# Fitting a helical minibinder to VEM-1

How can a binder cover exposed aromatic side chains while accommodating the charged and polar groups around them? This is the problem posed by a site on the cytochrome b5 heme-binding domain of *Caenorhabditis elegans* VEM-1. All structures and outcomes here are computed predictions, unverified by measurement.

Target: MSDMTVEELRKYDGVKNEHILFGLNGTIYDVTRGKGFYGPGKAYGTLAGHDATRALGTMDQNAVSSEWDDHTGISADEQETANEWETQFKFKYLTVGRLV

Starting 65-residue binder: NTLQKIKMVIMQIAEILEIIDETLNSDDSGSSKSKRKIKILIKMLKKAFKKLKKYIKELIEEINQ

In silico complex, binder last:
């Protein structure tokens, strides 16, 4: 597993690097095989290279954060939504490491 | 906004269906493990449809205000 900062994560956007990674609940997922959703110019390409916890929890693809811990203001229901996404992602995507 | 949430849950459903399709077309399709995975995925799909229904109801309420 490869732990990285949000700044290091930024390059894994399918443009600067062929791999597409994003963070969810502090875990980094490799979503490259999902590039039809998360690739450059795709509907959810805004998540690529970012901590996506707030965006997935609030169901707003534009709610990505420049900082790893910027999801402190989400409700318990929004956190549960993020957890449901994570359960789904664990069936399809490999984990890379932790956000630090 | 509610319409954004509807669009996003539709993509959530699409991704669950891709996982189901991949599982049904895998080398171990029909195994006990694959059947358990499908059951979990169906439960997740049902949750996603409940979420979609909730957001559509919210959208209708917003339009009626």
């Amino acid at each position: 597993m490869s732990d990285m900062t949000v700044e290091e994560l930024r390059k894994y956007d399918g443009v600067k690097n062929e791999h597409i990674l994003f963070g969810l609940n502090g875990t980094i997922y490799d979503v490259t095989r999902g590039k039809g959703f998360y690739g450059p110019g795709k509907a959810y390409g805004t998540l690529a290279g970012h901590d996506a916890t707030r965006a997935l929890g609030t169901m707003d693809q534009n709610a990505v954060s420049s900082e790893w811990d910027d999801h402190t203001g989400i409700s318990a229901d929004e956190q549960e939504t993020a957890n449901e996404w994570e359960t789904q992602f664990k069936f399809k995507y490999l984990t890379v490491g932790r956000l630090v | 906004n509610t319409l954004q949430k509807i669009k996003m849950v539709i993509m959530q459903i699409a991704e669950i269906l891709e996982i189901i399709d991949e599982t049904l077309n895998s080398d171990d399709s029909g195994s006990s493990k694959s059947k358990r995975k499908i059951k979990i995925l169906i439960k997740m799909l049902k949750k996603a449809f409940k979420k979609l229904k909730k957001y559509i109801k919210e959208l209708i309420e917003e339009i009626n205000q």

Each trial makes one replacement in the best design so far and is judged against it. Replacements carry forward only where stated.

## Trial 1

Q: Binder Ile19, in helix 1, rests against target Phe91 and Lys92. Would isoleucine 19 to methionine make predicted binding worse or better?

A: Worse. Methionine also reaches target Gln88, but binder Met8 leaves target Leu56 and Trp85, which may outweigh the gain.

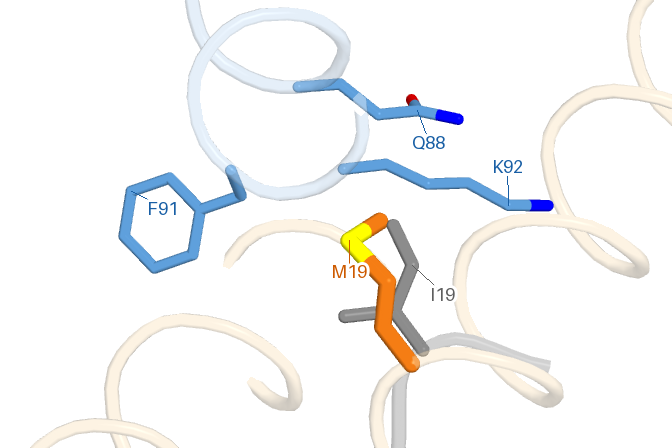
Isoleucine 19 (gray) to methionine (orange) is shown with target Gln88, Phe91 and Lys92 (blue). Each close-up shows one of several predicted models, with close polar atoms joined by dashes; the text goes by what most predictions agree on, which may be fewer bonds.

## Trial 2

Q: In helix 1, binder Gln12 touches target Trp85 and hydrogen-bonds to Gln88. Is glutamine 12 to valine likely to hurt the interaction?

A: Yes, a large loss is predicted. Valine keeps the Trp85 contact and a backbone hydrogen bond, but loses the side-chain bond to Gln88. Glutamine's reach and polarity probably both matter.

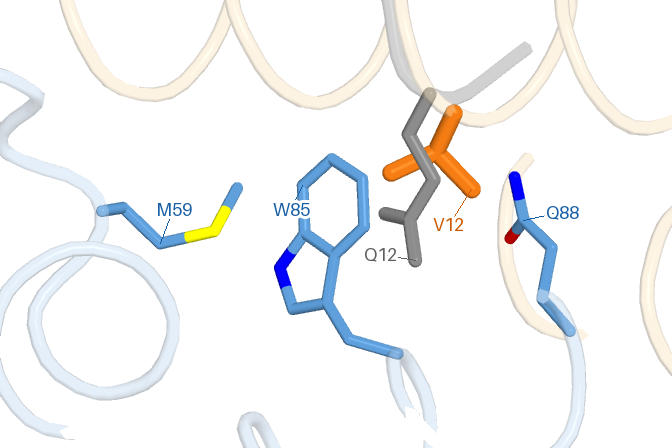
Glutamine 12 to valine appears beside target Trp85 and Gln88.

## Trial 3

Q: Early in helix 1, binder Gln4 hydrogen-bonds to target Gln61. Does glutamine 4 to tryptophan favour or disfavour binding?

A: It strongly disfavours predicted binding. Tryptophan covers target Met59, Asp60, Gln61 and Val64, but polar links to target Gln88 and Lys92 disappear. Its bulk may displace the helix.

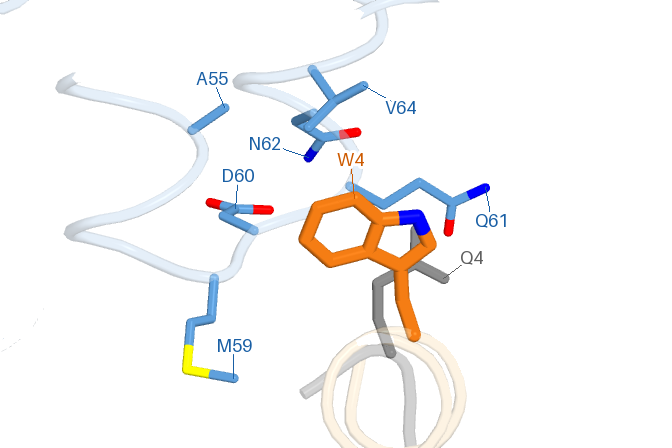
Glutamine 4 to tryptophan appears beside target Met59, Asp60, Gln61 and Val64.

## Trial 4

Q: Binder Glu15, midway along helix 1, touches target Phe37, hydrogen-bonds to Tyr38 and Tyr93, and pairs with Lys92. How does glutamate 15 to leucine fare?

A: About equally, in the model. Leucine settles against target Gln88, Phe89, Lys92 and Tyr93, so hydrophobic contact apparently offsets the lost polar bonds.

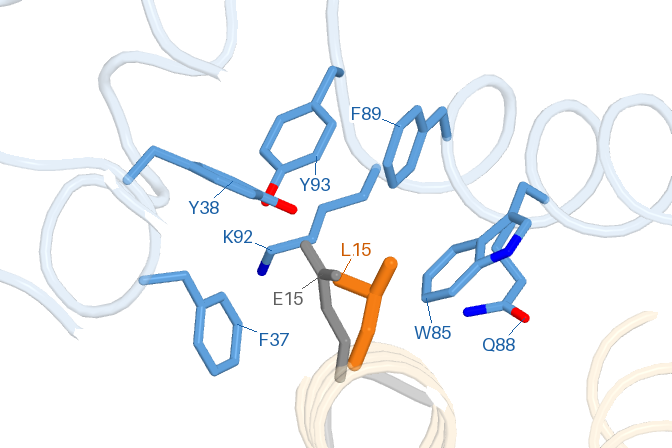
Glutamate 15 to leucine appears among target Tyr38, Phe89, Lys92 and Tyr93.

## Trial 5

Q: Binder Val9, in helix 1, grazes target Met59. Does valine 9 to alanine give a stronger or weaker binder?

A: Stronger, by prediction, and it carries forward. Alanine also just grazes Met59, but binder Lys5 gains a backbone-to-backbone hydrogen bond with that residue. Small, helix-favouring alanine may let this segment seat better.

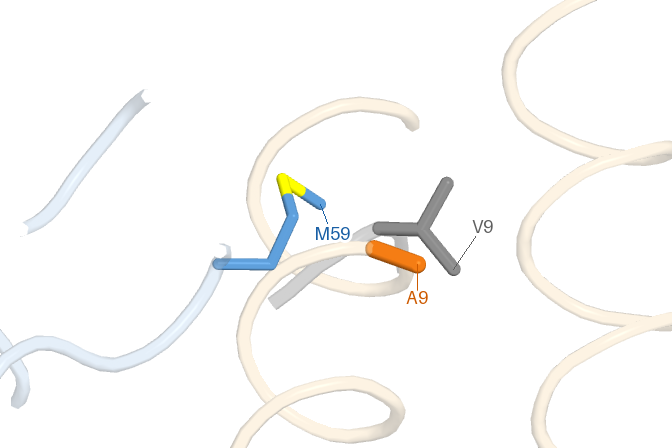
Valine 9 to alanine appears near target Met59.

## Trial 6

Q: Binder Ser32, in helix 2, makes no lasting target contact. Would serine 32 to proline make predicted binding worse or better?

A: Worse. Proline makes no lasting contact either. Its rigid ring and missing backbone NH may disturb the helix, an indirect cost.

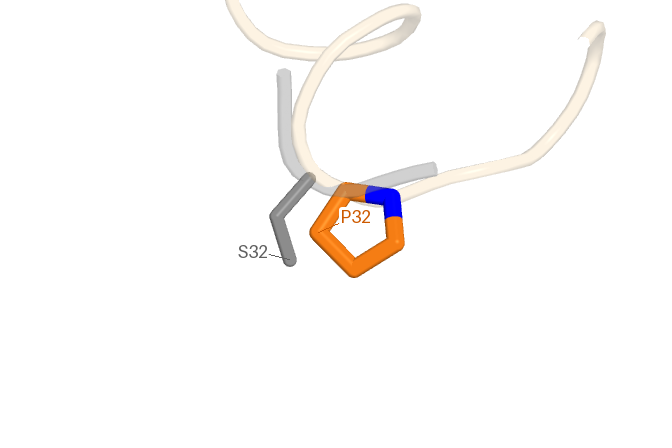
Serine 32 to proline appears with no target residue nearby.

## Trial 7

Q: Binder Glu15 still touches target Phe37 and hydrogen-bonds to Tyr38 and Tyr93. Is glutamate 15 to glutamine likely to hurt?

A: No, the predicted interaction stays about the same. Glutamine keeps Phe37 and the Tyr38 bond but loses Tyr93. As with leucine, the charge seems dispensable.

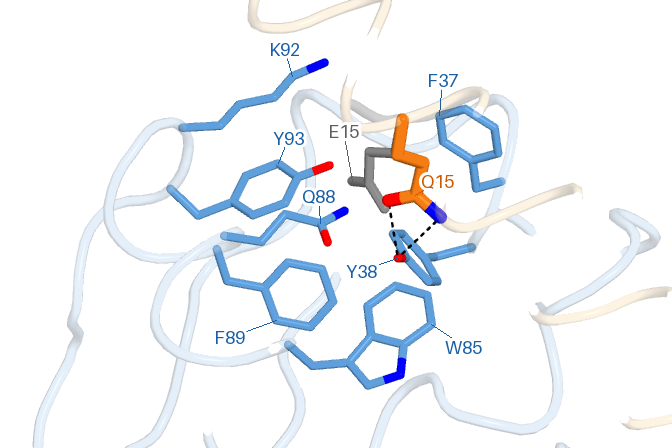
Glutamate 15 to glutamine appears among target Phe37, Tyr38 and Tyr93.

## Trial 8

Q: Asn1, at the binder's tip, brushes target Asp60. Does asparagine 1 to serine favour or disfavour binding?

A: It does neither, in the model. Serine likewise only brushes Asp60, so these small, neutral residues seem interchangeable here.

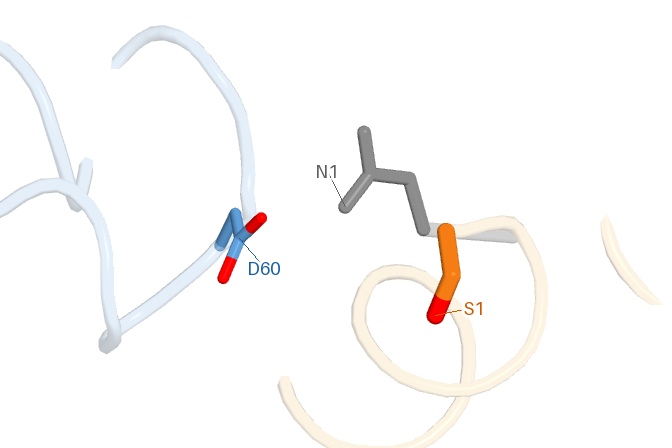
Asparagine 1 to serine appears near target Asp60.

## Trial 9

Q: Binder Gln4 now lies against target Asp60. How does glutamine 4 to phenylalanine fare?

A: About equally, by prediction. Phenylalanine touches target Asp60 and Gln61 without costing contacts elsewhere. Its smaller ring may fit where tryptophan's does not, though the parent designs also differ at binder position 9.

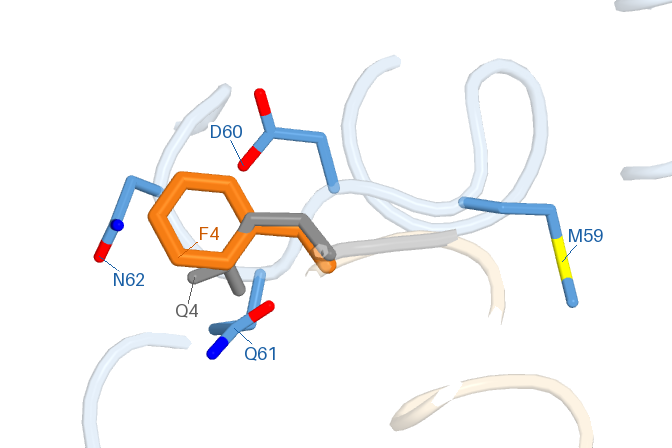
Glutamine 4 to phenylalanine appears beside target Asp60 and Gln61.

## Trial 10

Q: Binder Asn1 remains at the edge of target Asp60's reach. Does asparagine 1 to lysine give a stronger or weaker binder?

A: Weaker, the model predicts. Lysine forms a salt bridge with Asp60, but binder Lys5 loses its backbone bond to target Met59, and binder Lys47 its bridge to target Glu84. An exposed terminal charge pair probably cannot repay those losses.

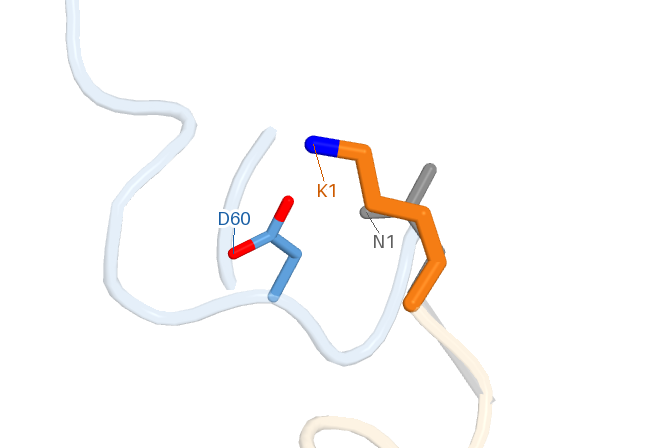
Asparagine 1 to lysine appears beside target Asp60.

## Trial 11

Q: Binder Met8, in helix 1, nestles among target Leu56, Met59, Asp60 and Gln61. Would methionine 8 to phenylalanine make predicted binding worse or better?

A: Worse. The ring keeps those neighbours and adds target Tyr44 and Trp85, while binder Glu18 leaves target Phe37. Flexible methionine may fit this spot more comfortably.

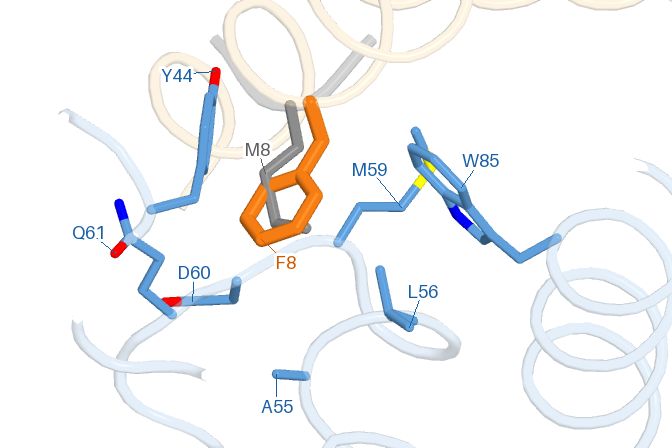
Methionine 8 to phenylalanine appears among target Tyr44, Leu56, Met59 and Trp85.

## Trial 12

Q: Binder Ser26, in the loop between the helices, has no persistent target contact. Is serine 26 to alanine likely to hurt?

A: No, predicted binding is about unchanged. Alanine also stays clear of the target, which probably explains the tolerance.

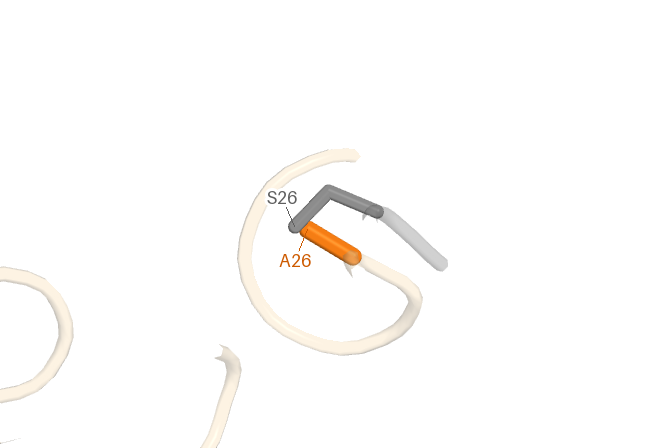
Serine 26 to alanine appears with no target residue nearby.

## Trial 13

Q: Binder Met44, in helix 2, lies against target Thr87, Gln88 and Phe91. Does methionine 44 to leucine favour or disfavour binding?

A: It favours predicted binding and carries forward. Leucine trades Phe91 for target Glu84, and binder Lys51 gains contact with target Thr81. The shorter, less flexible side chain may seat helix 2 more snugly.

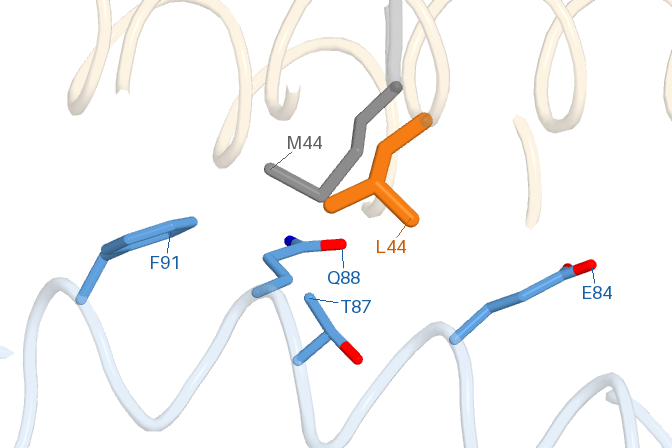
Methionine 44 to leucine appears beside target Glu84, Thr87, Gln88 and Phe91.

## Trial 14

Q: Binder Lys43, in helix 2, has no regular target partner. How does lysine 43 to aspartate fare?

A: About equally, in the model. Aspartate finds no partner either, and small contact changes elsewhere apparently balance out.

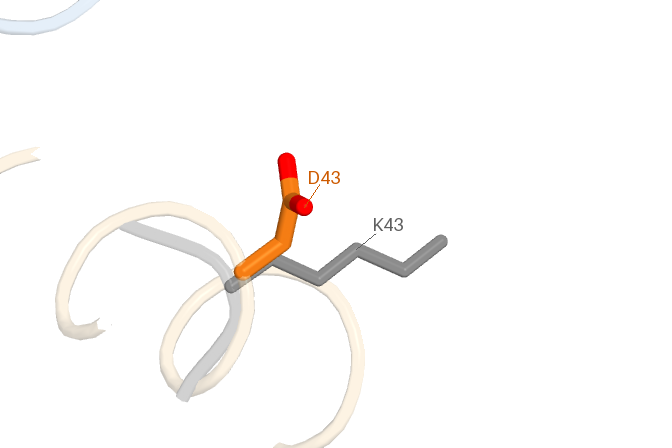
Lysine 43 to aspartate appears with no target residue nearby.

## Trial 15

Q: Binder Gln12 still touches target Trp85 and hydrogen-bonds to Gln88. Does glutamine 12 to histidine give a stronger or weaker binder?

A: Weaker, by prediction. Histidine keeps both interactions, but binder Met8 loses target Leu56, as it does with valine here. A hydrogen bond alone seems insufficient, and glutamine's slender shape probably counts too.

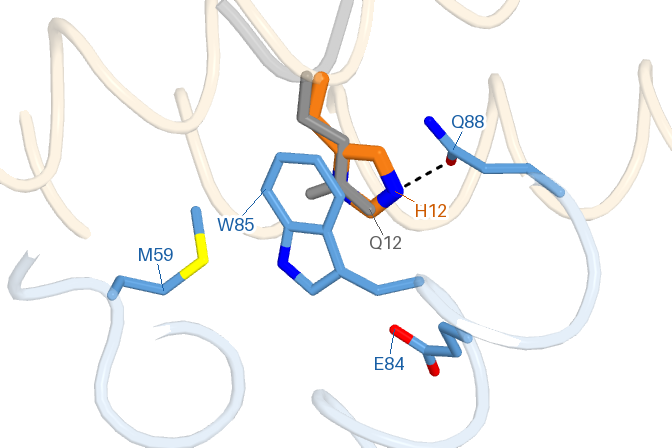
Glutamine 12 to histidine appears beside target Trp85 and Gln88.

## Trial 16

Q: Binder Lys7, in helix 1, makes a backbone hydrogen bond to target Tyr44. Would lysine 7 to glycine make predicted binding worse or better?

A: Slightly better, and it carries forward. Glycine keeps that bond, which needs no binder side chain. The unchanged contacts do not explain the gain.

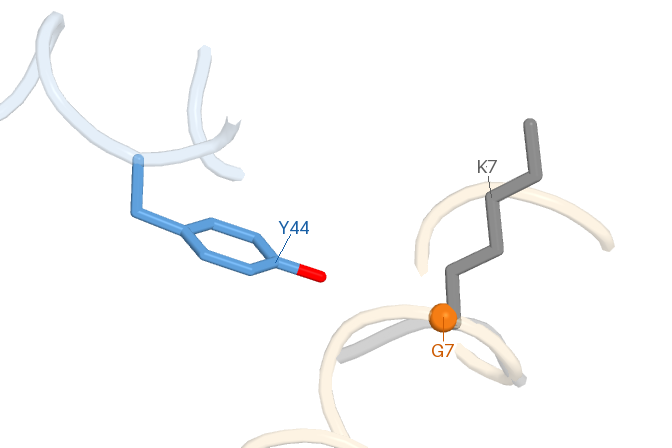
Lysine 7 to glycine appears beside target Tyr44.

## Trial 17

Q: Binder Glu18, in helix 1, touches target Phe37 and forms a salt bridge with Lys92. Is glutamate 18 to glutamine likely to hurt?

A: No, the predicted interaction stays about the same. Glutamine keeps Phe37 and hydrogen-bonds to Lys92, apparently an adequate substitute for the charge pair.

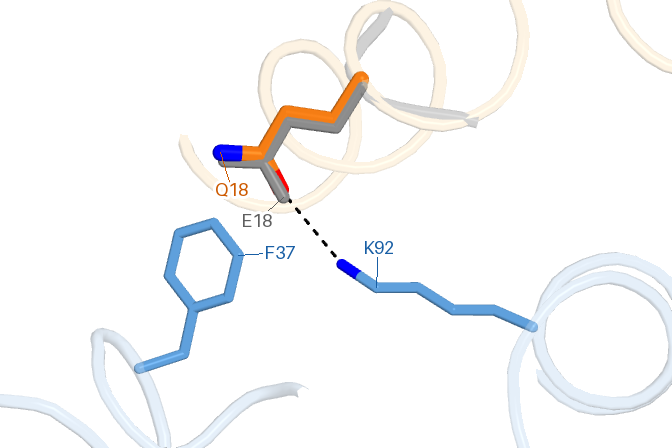
Glutamate 18 to glutamine appears beside target Phe37 and Lys92.

## What this target wants

The best design combines valine 9 to alanine, methionine 44 to leucine and lysine 7 to glycine, and is predicted to bind far better than the start.

Final binder: NTLQKIGMAIMQIAEILEIIDETLNSDDSGSSKSKRKIKILIKLLKKAFKKLKKYIKELIEEINQ

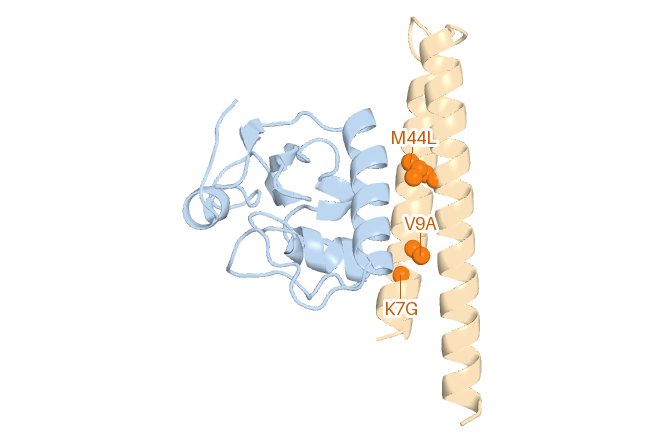
The final complex shows the target in pale blue and the binder in pale orange, with changed side chains as orange spheres.

The predictions favour a first helix that lays Met8 and Met11 over the target's hydrophobic patch around Tyr44 and Trp85. Methionine is preferred to phenylalanine at binder position 8, and glutamine, bonded to target Gln88, to valine or histidine at 12. Small alanine suits position 9, and branched isoleucine suits 19. Binder positions 15 and 18 meet the region around target Phe37 and Lys92, and either can individually give up its charge.

On helix 2, the predictions favour leucine at 44, against target Glu84, Thr87 and Gln88. Binder Ile40 and Leu41 cover target Phe91, while salt bridges join binder Glu22 to target Arg33, and binder Lys47 and Lys51 to target Glu84. These supporting residues, like binder Met11, remain untested by replacement.

The predictions also advise against tryptophan at binder position 4, lysine at 1 and proline at 32. Overall, they favour modest side chains that preserve the fit of both helices over larger ones that add a local contact at a cost elsewhere.